# Substitutions in a minibinder against a Bacteroidota HAD family hydrolase

The target is a HAD family hydrolase from Bacteroidota.

Target sequence: MVISFDLDDLLIPGTKKFDTESQNLFQKITGVEKIRKGTIALFRELRERGHSIYIYTSSYRKQSSINFIFKSHGIPVDFAINRQIHNKELKERKNISSKLPSAFGIDLHIDDSDGVAIEGERFNFRIIIIKEDDCNWIKSILNKI

Starting minibinder: MSDDDNIFEVEVPGGTFRFDFDKGTFQARMDSKAAYDRNQRLIKEVQAEFSAVYRRLREERAQ

Structure prediction before any mutation:
């Protein structure tokens, strides 16, 4: 499958907080953003199972900046969709939904927002909602694949 | 391979650090010899950490 992940408030702390992966000197020097504890293990497991991993964010972060976050932890991402790419691909449809994973060949989207879950029902795309206090969020995802 | 997707540069006090994730190389471009001398230990430590990250990334791509 092609599995996509939101960025802010799912994998990167923002208004929602959760435990993060430890950072080595390289990550501290570069100022790379912290990622949710368990992300390294999850991405390795998904890749070992033969899945592709996308990032799909509503932010305007450059693709290179998004890729760098994960490269800095030694875990590749296959494609990063930012707001610019979303807008360019969807054009006049860019505002019908905050995210439209089906337009990018995504089979499953992971997000923290109940609003995106409502969009999944409306536009028929598969989504799993993960909350900041879910201590077993990796198992929750892996059990539903 | 895109140089932009595999090249990361960051400004640090006294210069710029450049990381090439395709070749696995680290380059410290310091503004002066004094800046190099002040940061020599840091440059060595960053090189070691980057090499470990690069090795891990290569292992993930092989799967």
């Amino acid at each position: 499958m092609v599995i996509s992940f939101d960025l802010d408030d799912l994998l990167i702390p923002g208004t929602k907080k959760f435990d993060t992966e430890s950072q080595n000197l390289f990550q501290k020097i570069t100022g790379v953003e912290k990622i949710r504890k368990g992300t390294i293990a999850l991405f390795r497991e998904l890749r070992e199972r033969g899945h592709s991993i996308y990032i799909y964010t509503s932010s305007y972060r450059k693709q290179s900046s998004i890729n760098f976050i994960f490269k800095s932890h030694g875990i590749p991402v296959d494609f990063a969709i930012n707001r610019q790419i979303h807008n360019k691909e969807l054009k006049e449809r860019k505002n019908i939904s905050s995210k439209l994973p089906s337009a990018f060949g995504i089979d499953l989207h992971i997000d923290d927002s109940d609003g995106v879950a409502i969009e999944g029902e409306r536009f028929n795309f598969r989504i799993i909602i993960i909350k900041e206090d879910d201590c077993n969020w990796i198992k929750s995802i892996l059990n539903k694949i | 391979m895109s140089d932009d997707d595999n090249i990361f540069e960051v400004e640090v006090p006294g210069g710029t650090f450049r990381f090439d994730f395709d070749k696995g190389t680290f380059q410290a471009r310091m503004d002066s010899k004094a800046a190099y001398d002040r940061n020599q230990r840091l440059i060595k430590e960053v090189q070691a950490e980057f090499s470990a990250v690069y090795r891990r990334l290569r292992e993930e791509r092989a799967q």

Every structure here is computed, and every effect comes from comparing predicted interfaces rather than from measurement.

## Round 1: V10A

With V10A, predicted binding holds steady. V10 sits in the binder's first strand and rests against the target's T30, and the smaller alanine still reaches that residue. The extra bulk of valine seems dispensable in this setting. The starting design remains the parent sequence, the best design so far and the one that receives the next substitution.

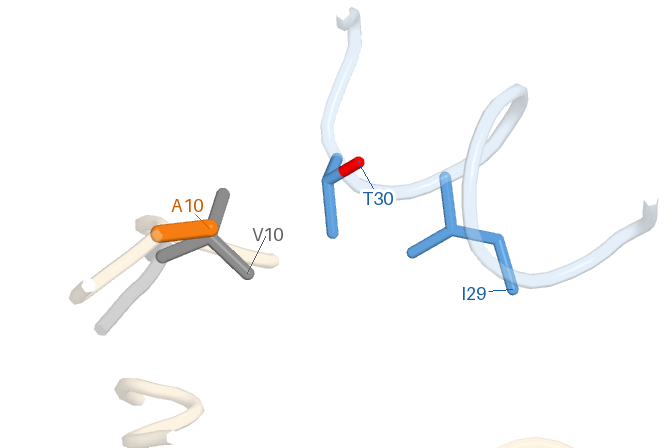
V10A beside target residues I29 and T30, with the old side chain in gray, the new one in orange and the target's residues in blue. Only one of the repeated predictions is pictured each time, with dashes for its possible hydrogen bonds; the text goes by what most predictions agree on, which may be fewer bonds.

## Round 2: N6Q

N6Q is likely neutral for binding, relative to the parent sequence. N6, in a loop near the binder's N-terminus, forms a hydrogen bond with the target's K71. Glutamine carries the same amide on a longer arm and only grazes that lysine. Losing the bond has no clear cost, which suggests that it contributes little. N6 stays.

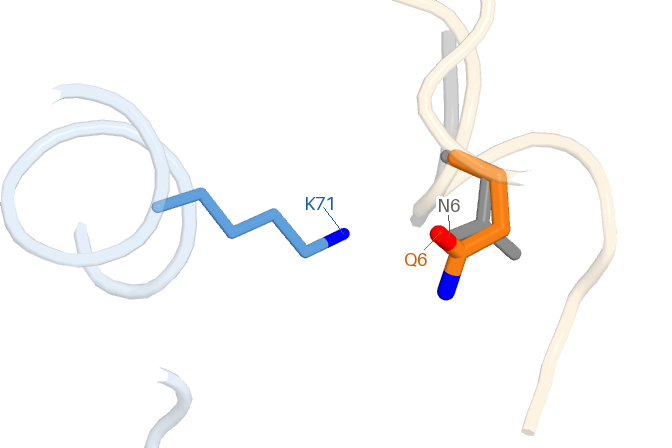
N6Q shown with the target's K71.

## Round 3: V53T

Variant V53T behaves as an improved binder in the prediction. V53 lies in the binder's helix, against the target's S72. Threonine keeps that contact and also meets the target's F26. Elsewhere, binder E49 gains hydrogen bonds to the backbone of target L25 and F26, and binder E60 gains a backbone hydrogen bond with target R47.

Threonine is shaped much like valine but replaces a methyl with a hydroxyl, which may suit a site that is partly polar and partly aromatic. V53T enters the parent sequence.

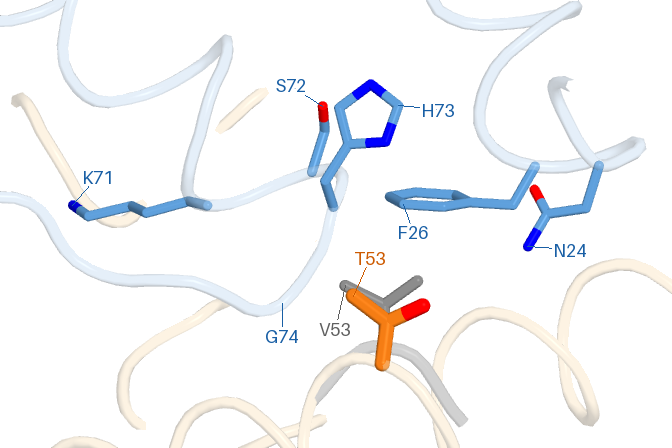
V53T among target residues N24, F26, S72 and H73.

## Round 4: T53L

When you put T53L into the binder, predicted affinity falls. T53 fits against the target's F26 and S72, but the leucine variant cannot be placed reliably on the target, so its contacts are unknown. Leucine is longer and has no hydroxyl, and one plausible reading is that the site prefers a compact residue. T53 is retained.

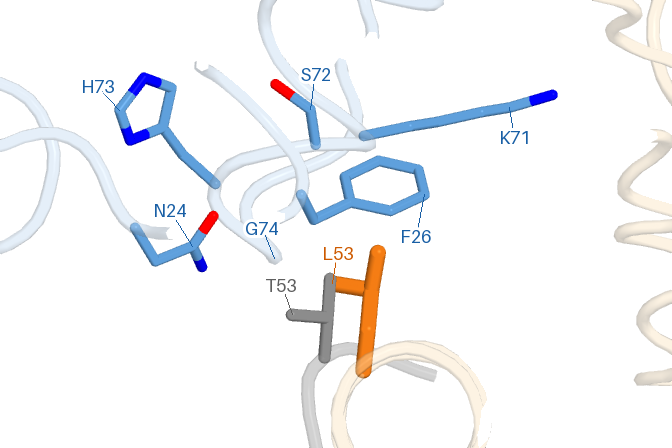
T53L with the target's N24, F26, S72 and H73.

## Round 5: L57Y

With L57Y, predicted binding improves greatly. L57, one helical turn beyond T53, lies across the target's K71 and the loop formed by G74, I75 and P76. Tyrosine covers the same residues, and its backbone now forms a hydrogen bond with the backbone of G74. A broad ring probably covers this surface better, since proline and the hydrocarbon stem of lysine are both good partners for aromatic side chains.

The rest of the interface adjusts too. Binder D5 and T53 gain hydrogen bonds to target N67 and N24, respectively, and binder F21 settles against target F26. The binder's E60 loses its links to target R47, while its R61 no longer sits near the like charge of target K71. L57Y is carried forward.

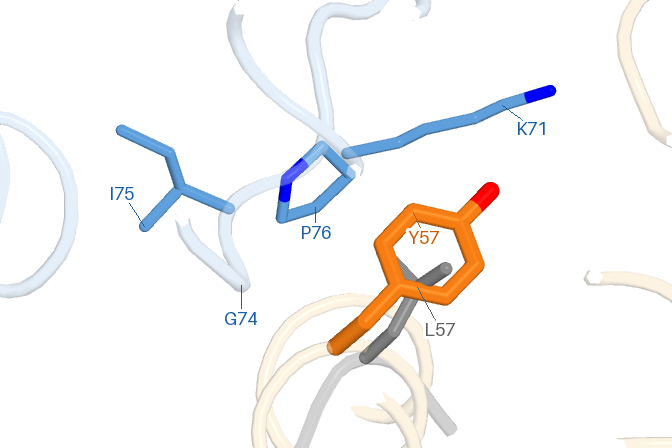
L57Y alongside target residues K71, G74, I75 and P76.

## Round 6: F19T

F19T is predicted to be detrimental to binding. F19, in the binder's second strand, touches the target's F26 and T30, whereas threonine reaches only F26. That target ring also gains a contact with binder V46 and loses one with binder T53. A small polar residue probably cannot replace the nonpolar surface that phenylalanine supplies here. The parent sequence keeps F19.

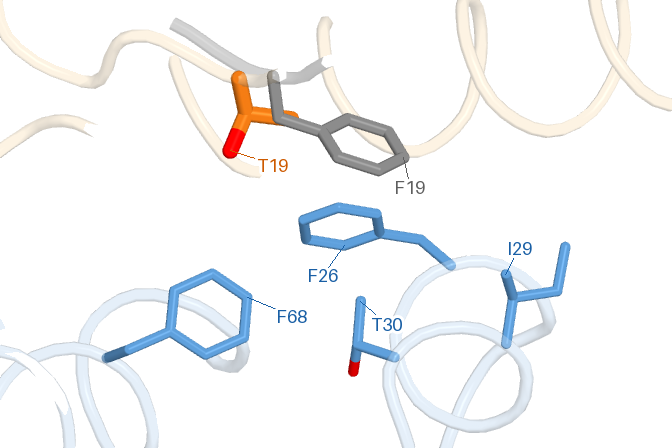
F19T near the target's F26, I29, T30 and F68.

## Round 7: E49Q

Variant E49Q is modelled as equivalent to the parent sequence. E49, in the binder's helix, contacts the target's N24 and forms a hydrogen bond with it. Glutamine lies against N24 and L25 and bonds instead to the backbone of L25 and F26. The negative charge thus appears unnecessary at this side-chain length, and the new bonds bring no net gain. E49Q is set aside.

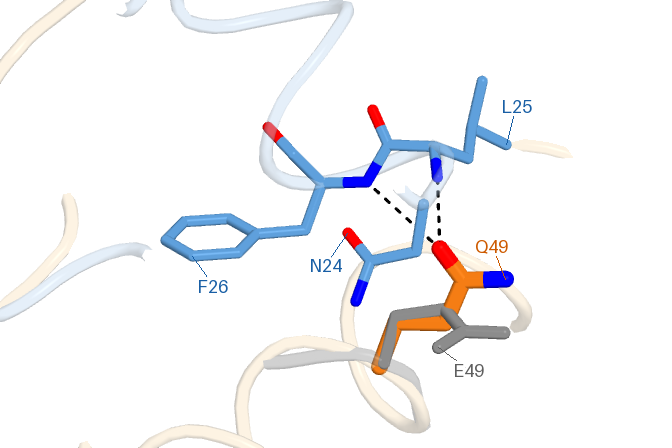
E49Q next to target residues N24, L25 and F26.

## Round 8: F8Y

Putting F8Y into the binder lowers its predicted affinity. F8, in the first strand, nestles against the target's T30 and F68. Tyrosine keeps F68 but leaves T30, contacting target S64 and K71 and forming a hydrogen bond with the lysine. Binder T53 also loses its bond to target N24. The added hydroxyl may draw the ring away from a better position, at a cost the new bond does not repay. F8 stays.

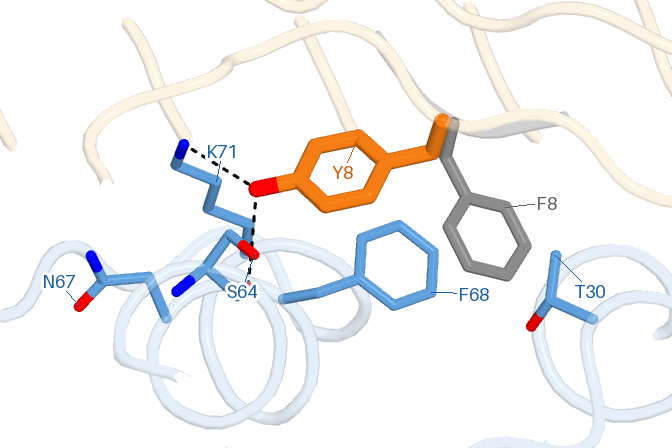
F8Y amid the target's T30, S64, F68 and K71.

## Round 9: V10A

With V10A, now in a parent sequence containing T53 and Y57, predicted binding weakens sharply. Here V10 only brushes the target's I29 and T30, and alanine still contacts T30, so the local contacts do not explain the drop. Farther away, binder T53 loses its hydrogen bond to target N24, and binder R56 leaves target G74.

Valine favors strands more than alanine does and may help support the present binding arrangement. Since the same substitution was neutral in round 1, tolerance in one background evidently need not carry over to another. V10 is kept.

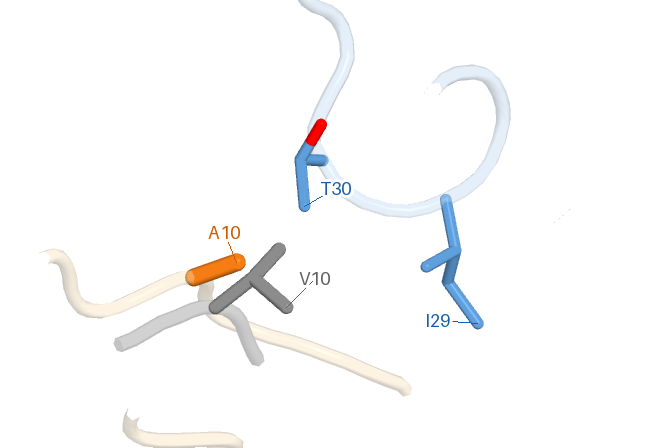
V10A with target residues I29 and T30.

## Round 10: Y57E

Y57E is likely very detrimental to binding, relative to the parent sequence. Glutamate preserves tyrosine's contacts with the target's K71, G74 and P76, including the backbone hydrogen bond with G74, but loses I75. Binder V12 also parts from target I29, and binder T53 loses its bond to target N24.

The backbone bond survives, so it is not enough by itself. With tyrosine ahead of both leucine and glutamate, the site appears to reward a large, mostly nonpolar surface, even with a lysine close by. Y57 remains.

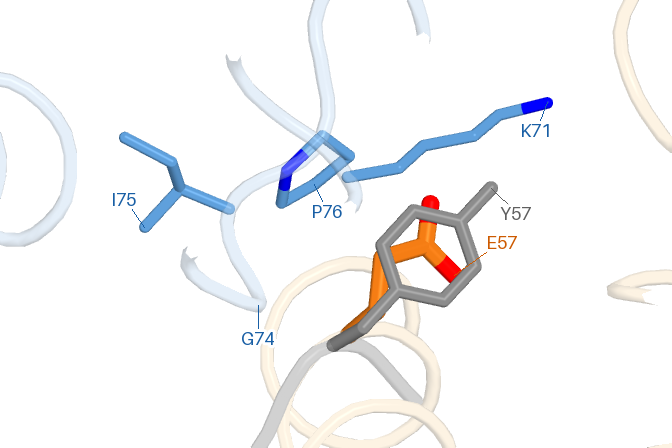
Y57E beside the target's K71, G74, I75 and P76.

## Round 11: R61L

Variant R61L is predicted to be an improved binder. Position 61 lies near the end of the binder's helix, where arginine and leucine both touch the target's P76. The unchanged contacts do not account for the gain. Leucine may be a better nonpolar partner for the proline ring, and removing a positive charge may help near a target surface rich in lysine and arginine. R61L joins the parent sequence.

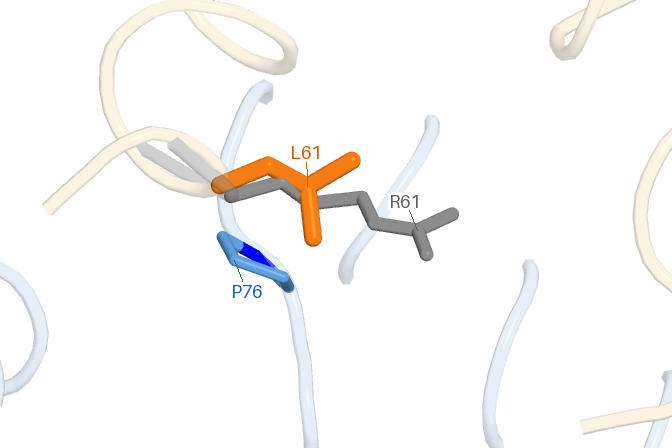
R61L and the target's P76.

## Round 12: E60P

When you put E60P into the binder, predicted affinity falls steeply. E60, in the helix, lies against the target's R44 and P76 and forms a salt bridge with R44. The proline variant yields no trustworthy model of the complex. Proline removes both the charge and the backbone NH used in helical hydrogen bonding, and this substitution cannot show which loss matters more. E60 is retained.

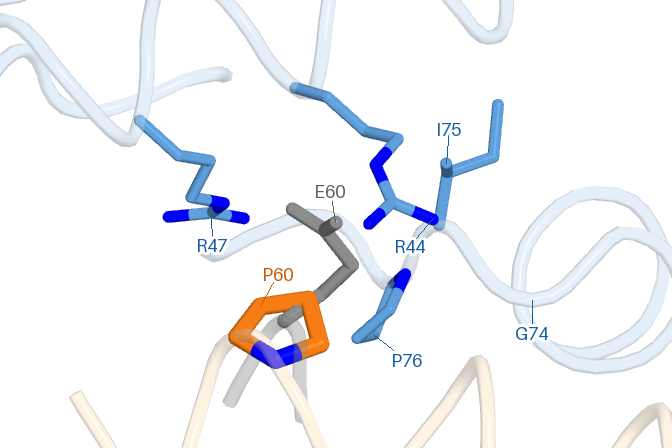
E60P near target residues R44, R47 and P76.

## Round 13: E49D

With E49D, predicted binding improves. Glutamate contacts the target's N24 and forms a hydrogen bond with it. Aspartate, shorter by one methylene, touches both N24 and F26 and bonds to the backbone of target L25. The backbone bond between binder Y57 and target G74, which comes and goes between models, is also regained.

Glutamine reached the L25 backbone in round 7 without benefit, so that bond alone is an unlikely explanation. The shorter, less flexible side chain may simply fit more closely. E49D becomes part of the parent sequence.

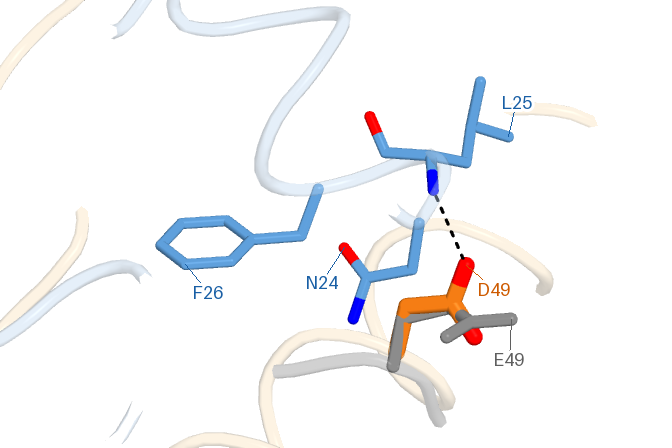
E49D with the target's N24, L25 and F26.

## Round 14: F8Y

F8Y is likely neutral for binding in this parent sequence, which has gained L61 and D49 since round 8. This time tyrosine keeps both of phenylalanine's target partners, T30 and F68, and adds a hydrogen bond to the T30 backbone. Together, the two rounds suggest that keeping the ring against T30 and F68 matters more than finding a partner for the hydroxyl. With no gain, F8 stays.

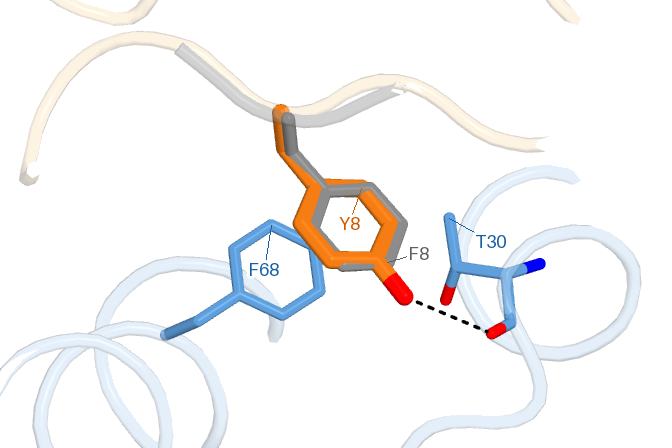
F8Y next to target residues T30 and F68.

## Round 15: T53F

Variant T53F is modelled as a severely compromised binder. Threonine forms a hydrogen bond with the target's N24 and touches F26 and S72. Phenylalanine gives up the bond and spreads onto target H73 and G74 as well. Binder F21 picks up target S72, but binder E45, D49 and R56 lose their contacts with target L25, F26 and G74, respectively.

The bulky ring probably pushes the neighboring helix residues away from the target. Like the leucine result, this points to a site with little spare room. T53 remains.

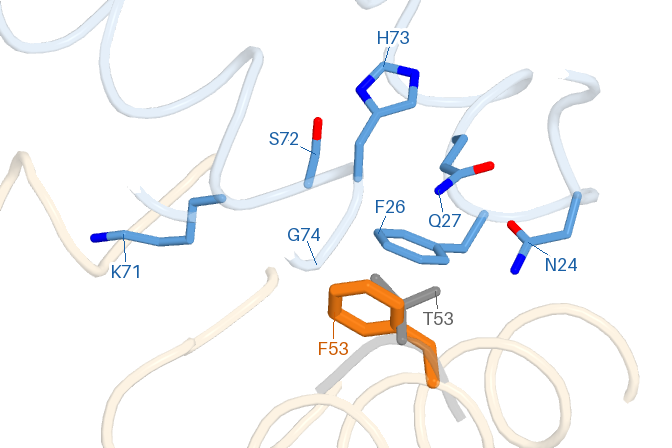
T53F surrounded by the target's N24, F26, S72, H73 and G74.

## Round 16: K44A

When you put K44A into the binder, predicted affinity holds. The binder's K44 is in the helix and makes no persistent contact with the target, and neither does alanine. Replacing one helix-friendly residue with another outside the interface would be expected to matter little. The parent sequence is unchanged.

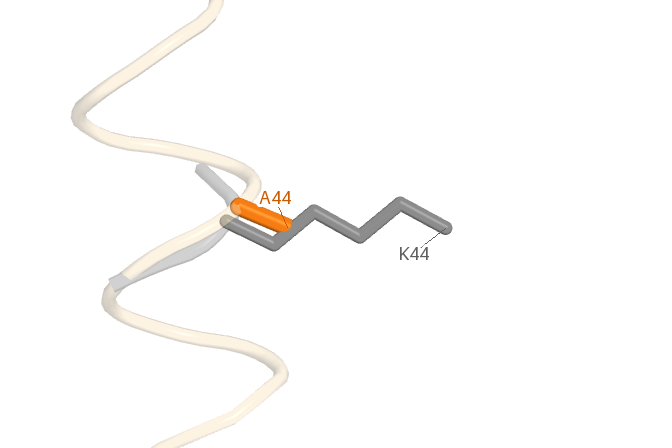
K44A, with no target residue close enough to be drawn.

## Round 17: R56P

With R56P, predicted binding holds steady. R56, in the binder's helix, rests against the target's G74. Proline only skims G74 and target R44, while binder T53 gains a contact with target H73. The arginine side chain appears to contribute little. Proline usually strains a helix, and the contacts do not reveal why it is tolerated here but not at position 60. R56P is not adopted.

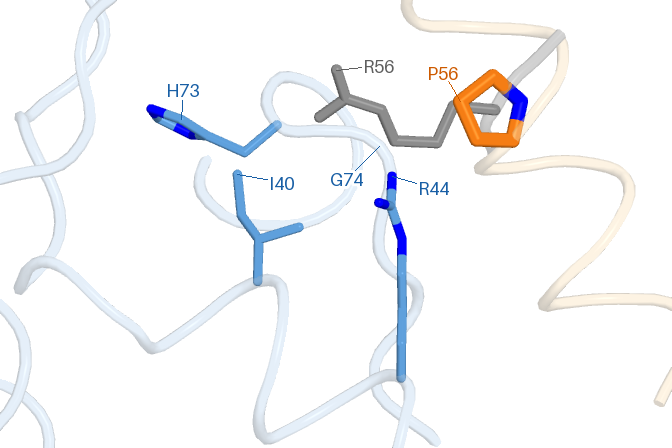
R56P near target residues I40, R44, H73 and G74.

## The final design

The best design overall is the one from round 13, E49D/V53T/L57Y/R61L. It is predicted to bind far better than the starting minibinder, and its interface is modelled with confidence.

Final sequence: MSDDDNIFEVEVPGGTFRFDFDKGTFQARMDSKAAYDRNQRLIKEVQADFSATYRRYREELAQ

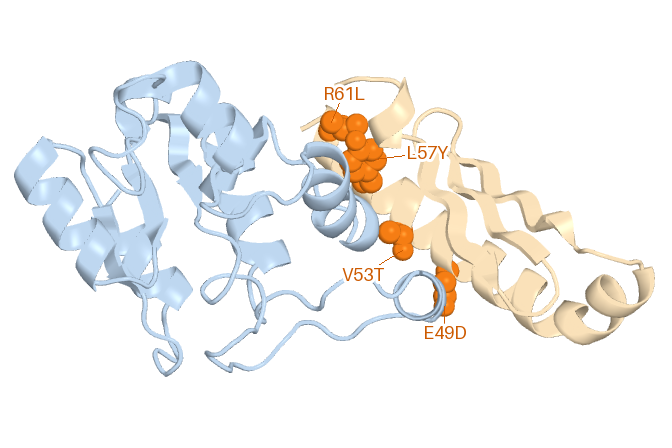
The whole final complex, with the target in pale blue, the binder in pale orange and the side chains that differ from the start as orange spheres.

## What this target wants from a binder

The predictions favor nonpolar coverage of the target's L25, F26, I29, T30 and F68. The binder's F8, F17, F19, F21 and F50 supply aromatic rings, assisted by V12, L42 and V46. Of these, only positions 8 and 19 were varied, and no replacement beat phenylalanine. Valine is also favored at binder position 10, despite its light contact.

Along the binder's helix, the predictions favor short polar residues facing the target's N24, F26 and S72: aspartate at 49 and threonine at 53. Farther along, they favor tyrosine at 57 across the target's K71 and G74–P76 loop, the largest single gain, and leucine at 61 against P76. Glutamate at 60 is worth keeping opposite the target's R44. Binder positions 6, 44 and 56 each tolerated the one replacement tried.

The substitutions to avoid, according to the predictions, are bulky residues at binder position 53, glutamate at 57, proline at 60, threonine at 19 and, in an improved background, alanine at 10. An added hydrogen bond does not reliably improve predicted binding, especially when it comes at the expense of existing packing.